Client: The target is a restriction endonuclease type IV Mrr domain-containing protein from Candidatus Bathyarchaeota archaeon.

Target sequence: MTERLVDLAMEYFRRMGFKVESNVSLEGTSGSTHSFDFIVKKESEVHPVWVKDWRRTAGINVVISLDRAASDVGLSEPILISNKFSEHAKSYAKRRKILLLTKKNLIL

Starting minibinder: GEEEALEIQREFQAAAEANDLDAVERLFLEFYEVAPGLPLPARQRNRPVYQAMNRIMNEAYDRVHELNEAAQ

Co-folded model of the target and the binder:
């Protein structure tokens, strides 16, 4: 029974004490609708989450897109989950307070 | 300005054709940082360009991934 990355992510957030809402769509201040794989909530923390189960490297573009989507819906500190990230993606994420998690992070 | 954005777009295309992922990502960020400062009509014209650059970057990452897999 091989679990999908999205299932591992859900288990991870629940184990960390978050309430998990799945497949959430929110309307942004731009009038655009943004969908998130999860919205995770714990006490005063609310984080929108994308899961990109790609074999290839996740580049800076997807991190920037998440940053824009989160900002448009008024949420901070979004979380991106994928299998591998480029150095440019990591650098941008660090600067923008975007948490990047890999499969290794989710199973520990 | 708009002239700067067009030059970044040209360099991005060339970098993608060369499979130069470092340059592709750097130029994508440069384009992203220039575009918000443009007037609204220019920002609207840039939306399809931004979407195309995103697709080109994903394709470049896919292409390099395939090449790395074949080399193993």

Consultant: All structures and outcomes here are computed predictions, plausible but unconfirmed by measurement.

Client: Binder E69, in helix 3, forms a salt bridge with target R55. Does E69R improve the fit?

Consultant: No, predicted binding is about the same. R69 makes no lasting target contact, so the bridge seems dispensable. The starting design remains the reference, the best so far, on which each mutant is built.

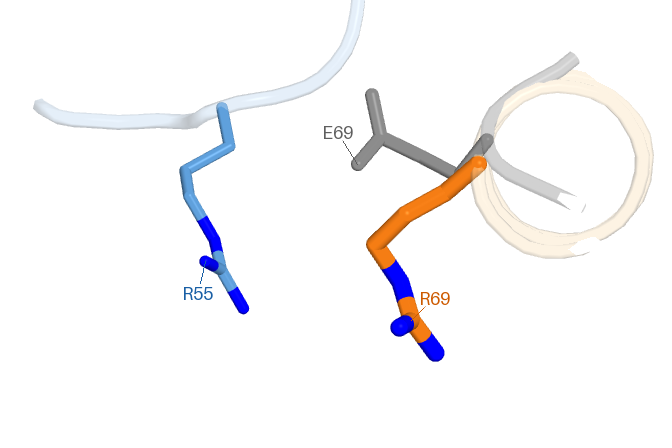
E69R near target R55, with the old side chain gray, the new one orange and the target blue. Only one of the repeated predictions is pictured each time, with dashes for its possible hydrogen bonds; the text follows the consensus of the predictions, so the two can differ.

Client: Binder N58, also in helix 3, hydrogen-bonds to target R56 and N61. Is binding worse or better with N58D?

Consultant: Neither, by prediction, so the reference stays. D58 keeps the bond to N61 and forms a salt bridge with R56. Its similar size probably lets it stand in for asparagine.

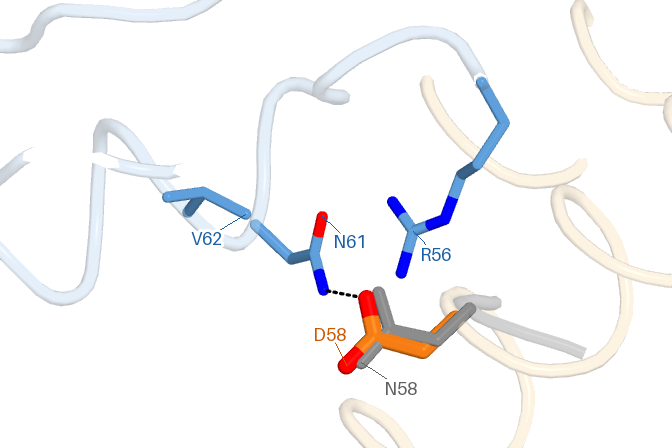
N58D with target R56, N61 and V62.

Client: Binder Y50, in helix 3, grazes target I64 and R68. How would Y50D together with N58E change the interaction?

Consultant: It would be expected to weaken greatly. The mutant has no reliable placement on the target, and neither replacement can be blamed separately.

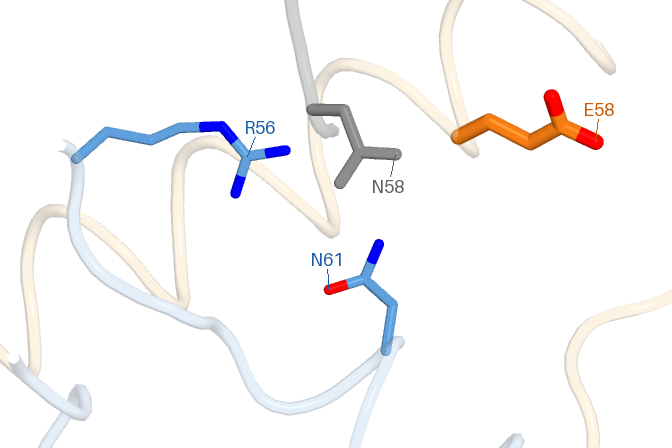
N58E overlaid on the reference pose, with target R56 and N61.

Client: Is N58L, which removes the amide bonding to target R56 and N61, likely to hurt?

Consultant: Yes, predicted binding is far worse. L58 only brushes those residues. Leucine is close in size, but its side chain cannot hydrogen-bond, which probably explains the loss.

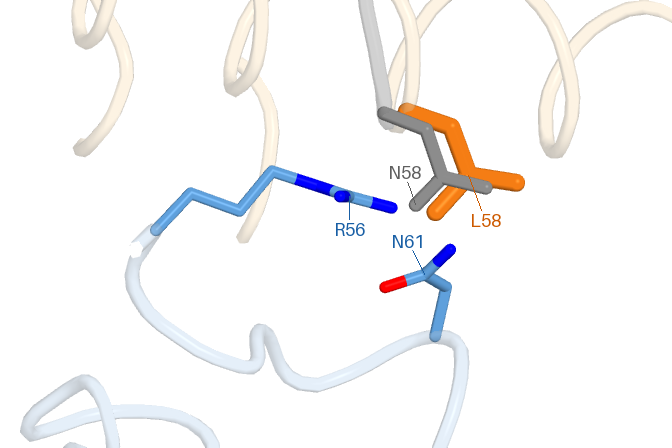
N58L with target R56 and N61.

Client: So if I introduce Y50Q alone, changing that light contact with target I64 and R68, does binding go down?

Consultant: Yes, it is predicted to drop sharply, with no dependable bound arrangement. The aromatic ring may matter more than its slight contacts suggest.

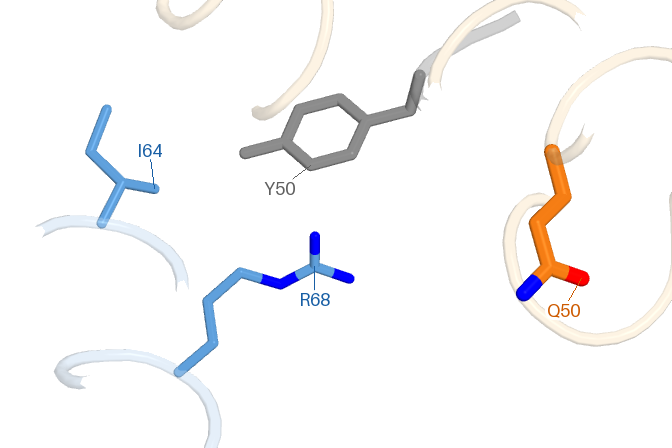
Y50Q overlaid on the reference pose, with target I64 and R68.

Client: Does N58W improve on asparagine's fit against target R56 and N61?

Consultant: No, modelled binding worsens greatly. W58 lies against target W54, R56 and V62, but the hydrogen bonds disappear and binder E25 loses contact with target G59. Bulk seems a poor substitute for a compact polar group.

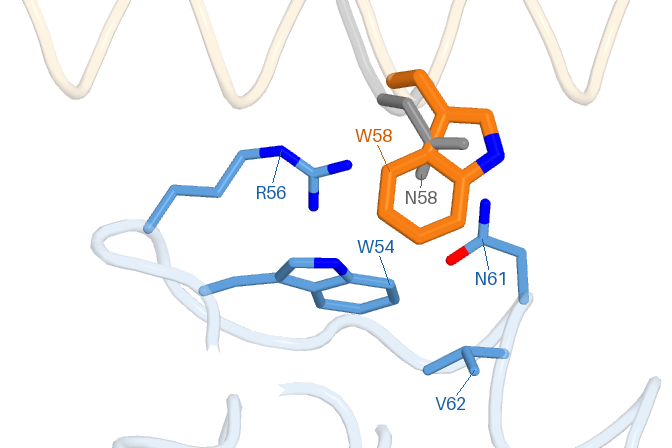
N58W with target W54, R56, N61 and V62.

Client: Binder L29, in helix 2, rests against target I60 and Y92. Is binding worse or better with L29G?

Consultant: Far worse, by prediction. G29 scarcely reaches I60. Glycine probably leaves this hydrophobic patch uncovered, and may also loosen the helix.

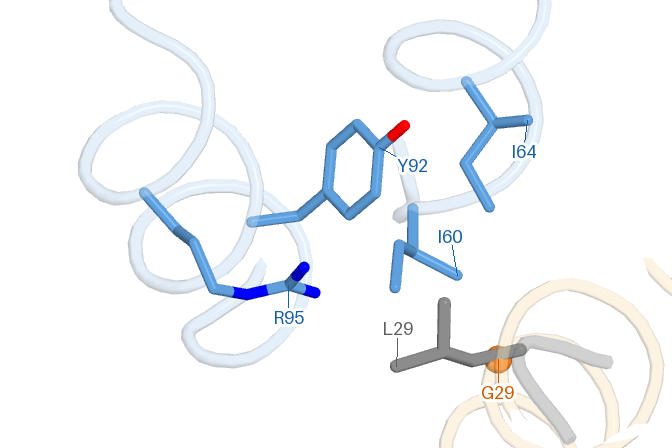
L29G with target I60, I64, Y92 and R95.

Client: Binder E25, in helix 2, touches target G59, I60 and H88, and hydrogen-bonds to S86 and the I60 backbone. How would E25D change the interaction?

Consultant: It is predicted to strengthen it, and this mutant becomes the reference. D25 keeps both hydrogen bonds and still touches I60 and H88, though not G59, while binder M57 loses contact with target I60. A shorter acid may make the same bonds with less flexibility to give up, but the contacts alone don't explain the gain.

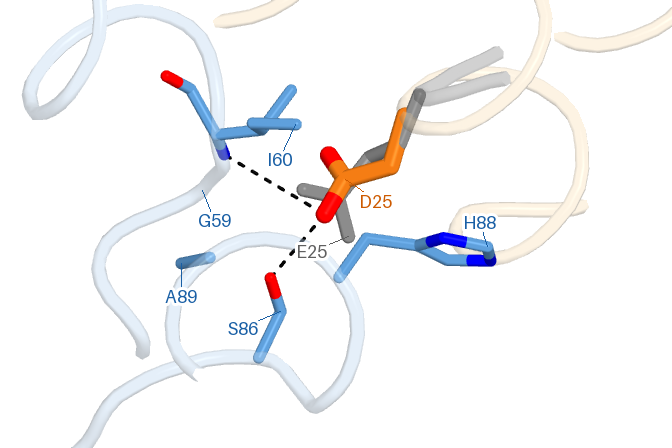
E25D with target G59, I60, S86, H88 and A89.

Client: Binder E11, in helix 1, has no stable target contact. Is adding E11R likely to hurt?

Consultant: No, predicted binding stays about level, and the replacement isn't kept. R11 doesn't engage the target either, which probably explains the tolerance. Binder M57 picks up target G59 without evident benefit.

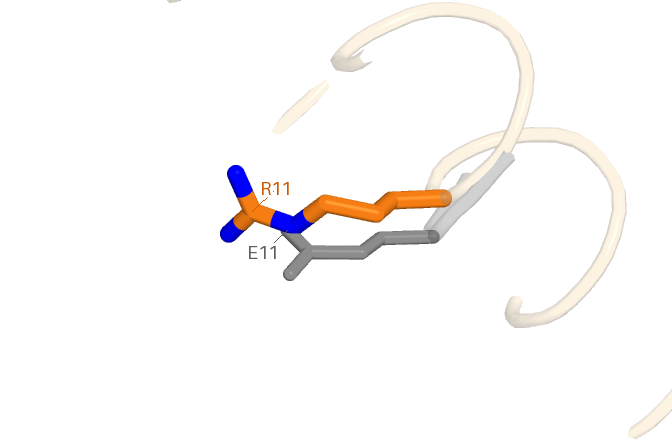
E11R, with no target residue close enough to show.

Client: Binder F12 in helix 1 and R47 in helix 3 also lack stable target contacts. If I introduce F12H and R47E, does binding go down?

Consultant: Yes, predicted binding falls steeply, and no trustworthy complex emerges. Direct contacts don't account for it, and this pair alone can't show which replacement is responsible.

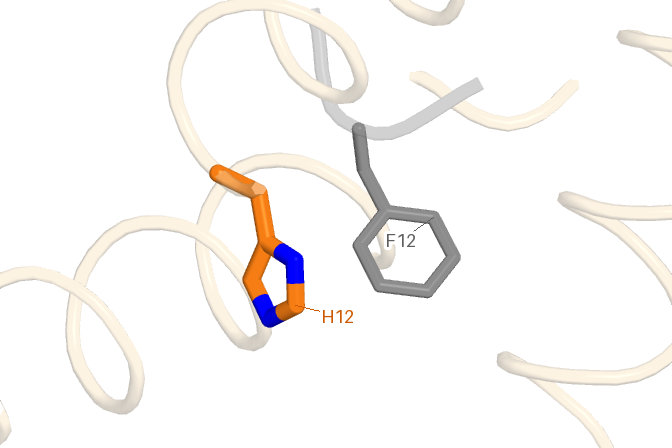
F12H overlaid on the reference pose, with no target residue nearby.

Client: Binder F28, in helix 2, sits against target I60, N61 and I64. Does F28E improve complementarity?

Consultant: No, computed binding is far worse, with the binder's position uncertain. A charged acid is probably costly to bury against those isoleucines.

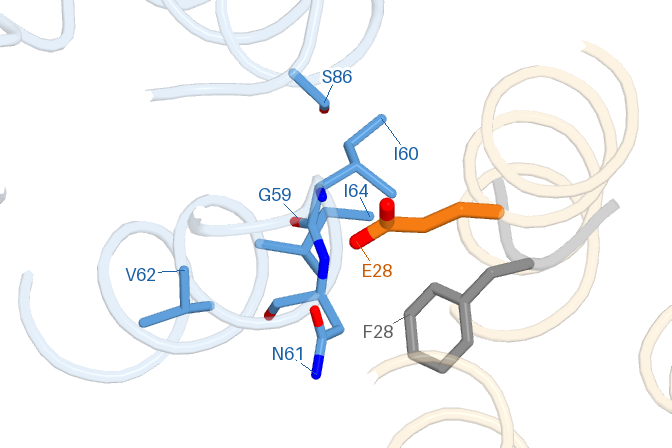
F28E overlaid on the reference pose, with target residues including I60, N61 and I64.

Client: Binder L29 covers target I60 and Y92, while binder L40, in helix 3, has no lasting target contact. Is binding worse or better with L29P plus L40D?

Consultant: Much worse, by prediction, with no settled placement. Proline may distort helix 2, and aspartate may disturb the binder's fold, but their effects can't be separated.

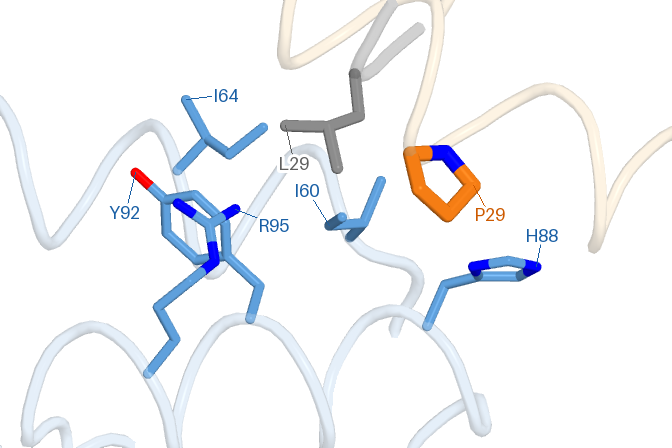
L29P overlaid on the reference pose, with target residues including I60, I64 and Y92.

Client: How would R47E alone change the interaction, given that binder R47 has no steady partner on the target?

Consultant: It would be expected to weaken it severely, even without F12H. No reliable complex shows why. Reversing the charge might upset the binder's own structure.

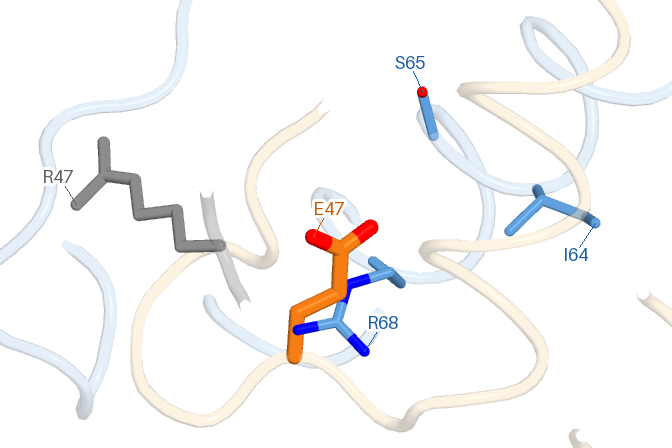
R47E overlaid on the reference pose, with target I64, S65 and R68.

Client: Binder P36, in helix 2, has no stable target contact, and binder M57, in helix 3, touches target N61. Is P36M with M57S likely to hurt?

Consultant: No, the pair is predicted to help, and both join E25D in the reference. M36 doesn't engage the target, and S57 still touches N61. Binder D25 now meets target G59, while binder Y50 settles against target I64 and hydrogen-bonds to S65. A smaller residue at 57 or the removal of proline may let the helices seat better, but neither earns separate credit.

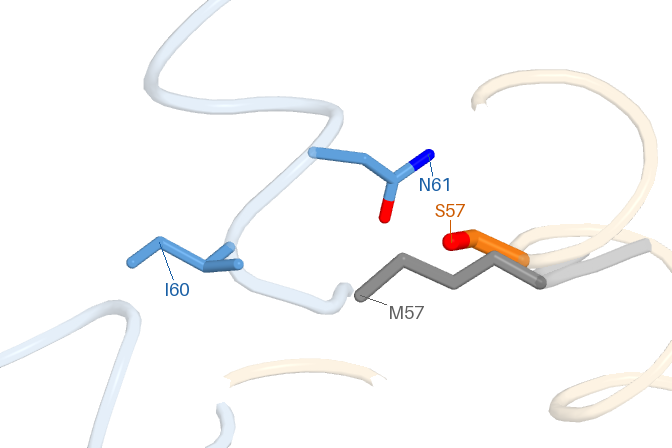
M57S with target I60 and N61.

Client: If I introduce F12H and R47E into this reference, where neither position steadily contacts the target, does binding go down?

Consultant: Yes, modelled binding again drops sharply, leaving no credible pose. The newly kept replacements apparently don't offset this pair.

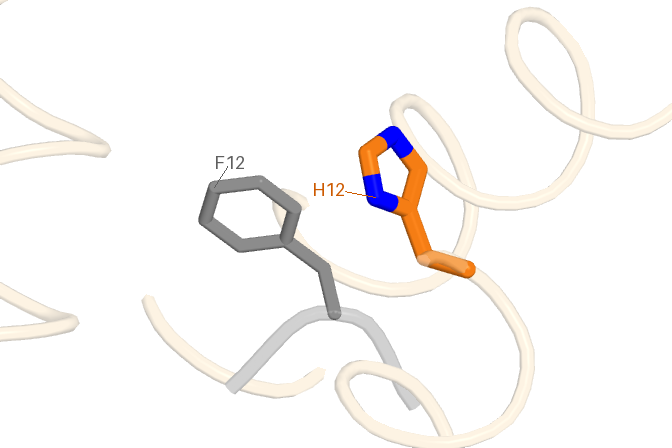
F12H overlaid on the updated reference pose, with no target residue nearby.

Client: Does R47E alone improve the fit here, with binder R47 still lacking a firm target contact?

Consultant: No, predicted binding is far worse and the placement unresolved. R47 seems to have a role that its contacts don't reveal.

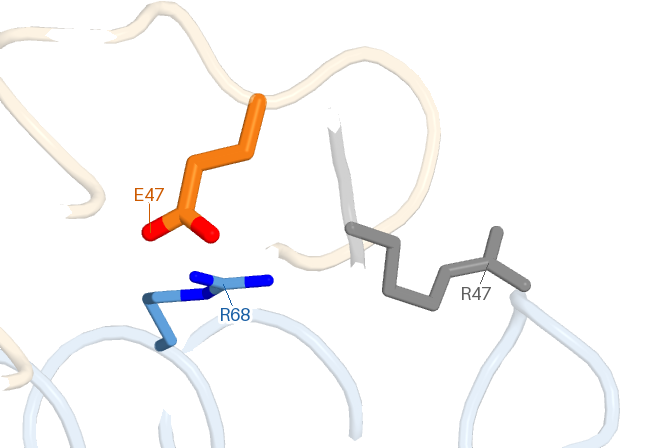
R47E overlaid on the updated reference pose, with target R68.

Client: Which design ranks highest overall?

Consultant: The one carrying E25D, P36M and M57S. It is predicted to bind far better than the start, with a confidently modelled interface.

Its sequence: GEEEALEIQREFQAAAEANDLDAVDRLFLEFYEVAMGLPLPARQRNRPVYQAMNRISNEAYDRVHELNEAAQ

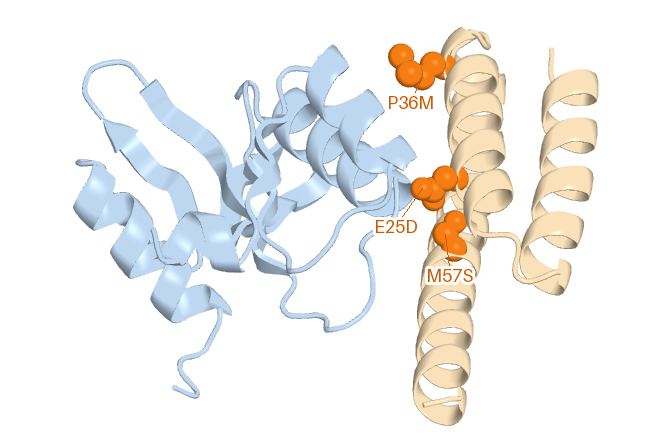
The final complex, with the target pale blue, the binder pale orange, and binder D25, M36 and S57 as orange spheres.

Client: What does this target want from a binder?

Consultant: The predictions favor hydrophobic cover for target I60, I64 and Y92, supplied by binder F28 and L29, with binder Y32 and Y50 against target I64 and R68. Beside that patch, they favor short polar side chains: aspartate at binder position 25 for target S86 and the I60 backbone, and asparagine or aspartate at binder position 58 for target R56 and N61. Binder M36 and S57 are favored as a pair.

Binder D22, E33, N54 and D62 meet target H88, R95, N61 and R56 respectively, and binder Y61 and H65 lie along the target's R56 loop, though their individual importance is untested. Binder positions 11 and 69 tolerate charge reversal.

The predictions argue against an acid at binder position 28 or 47, glycine at 29, glutamine at 50, and leucine or tryptophan at 58. Binder R47 and Y50 also suggest that a residue with little visible contact is not necessarily free to change.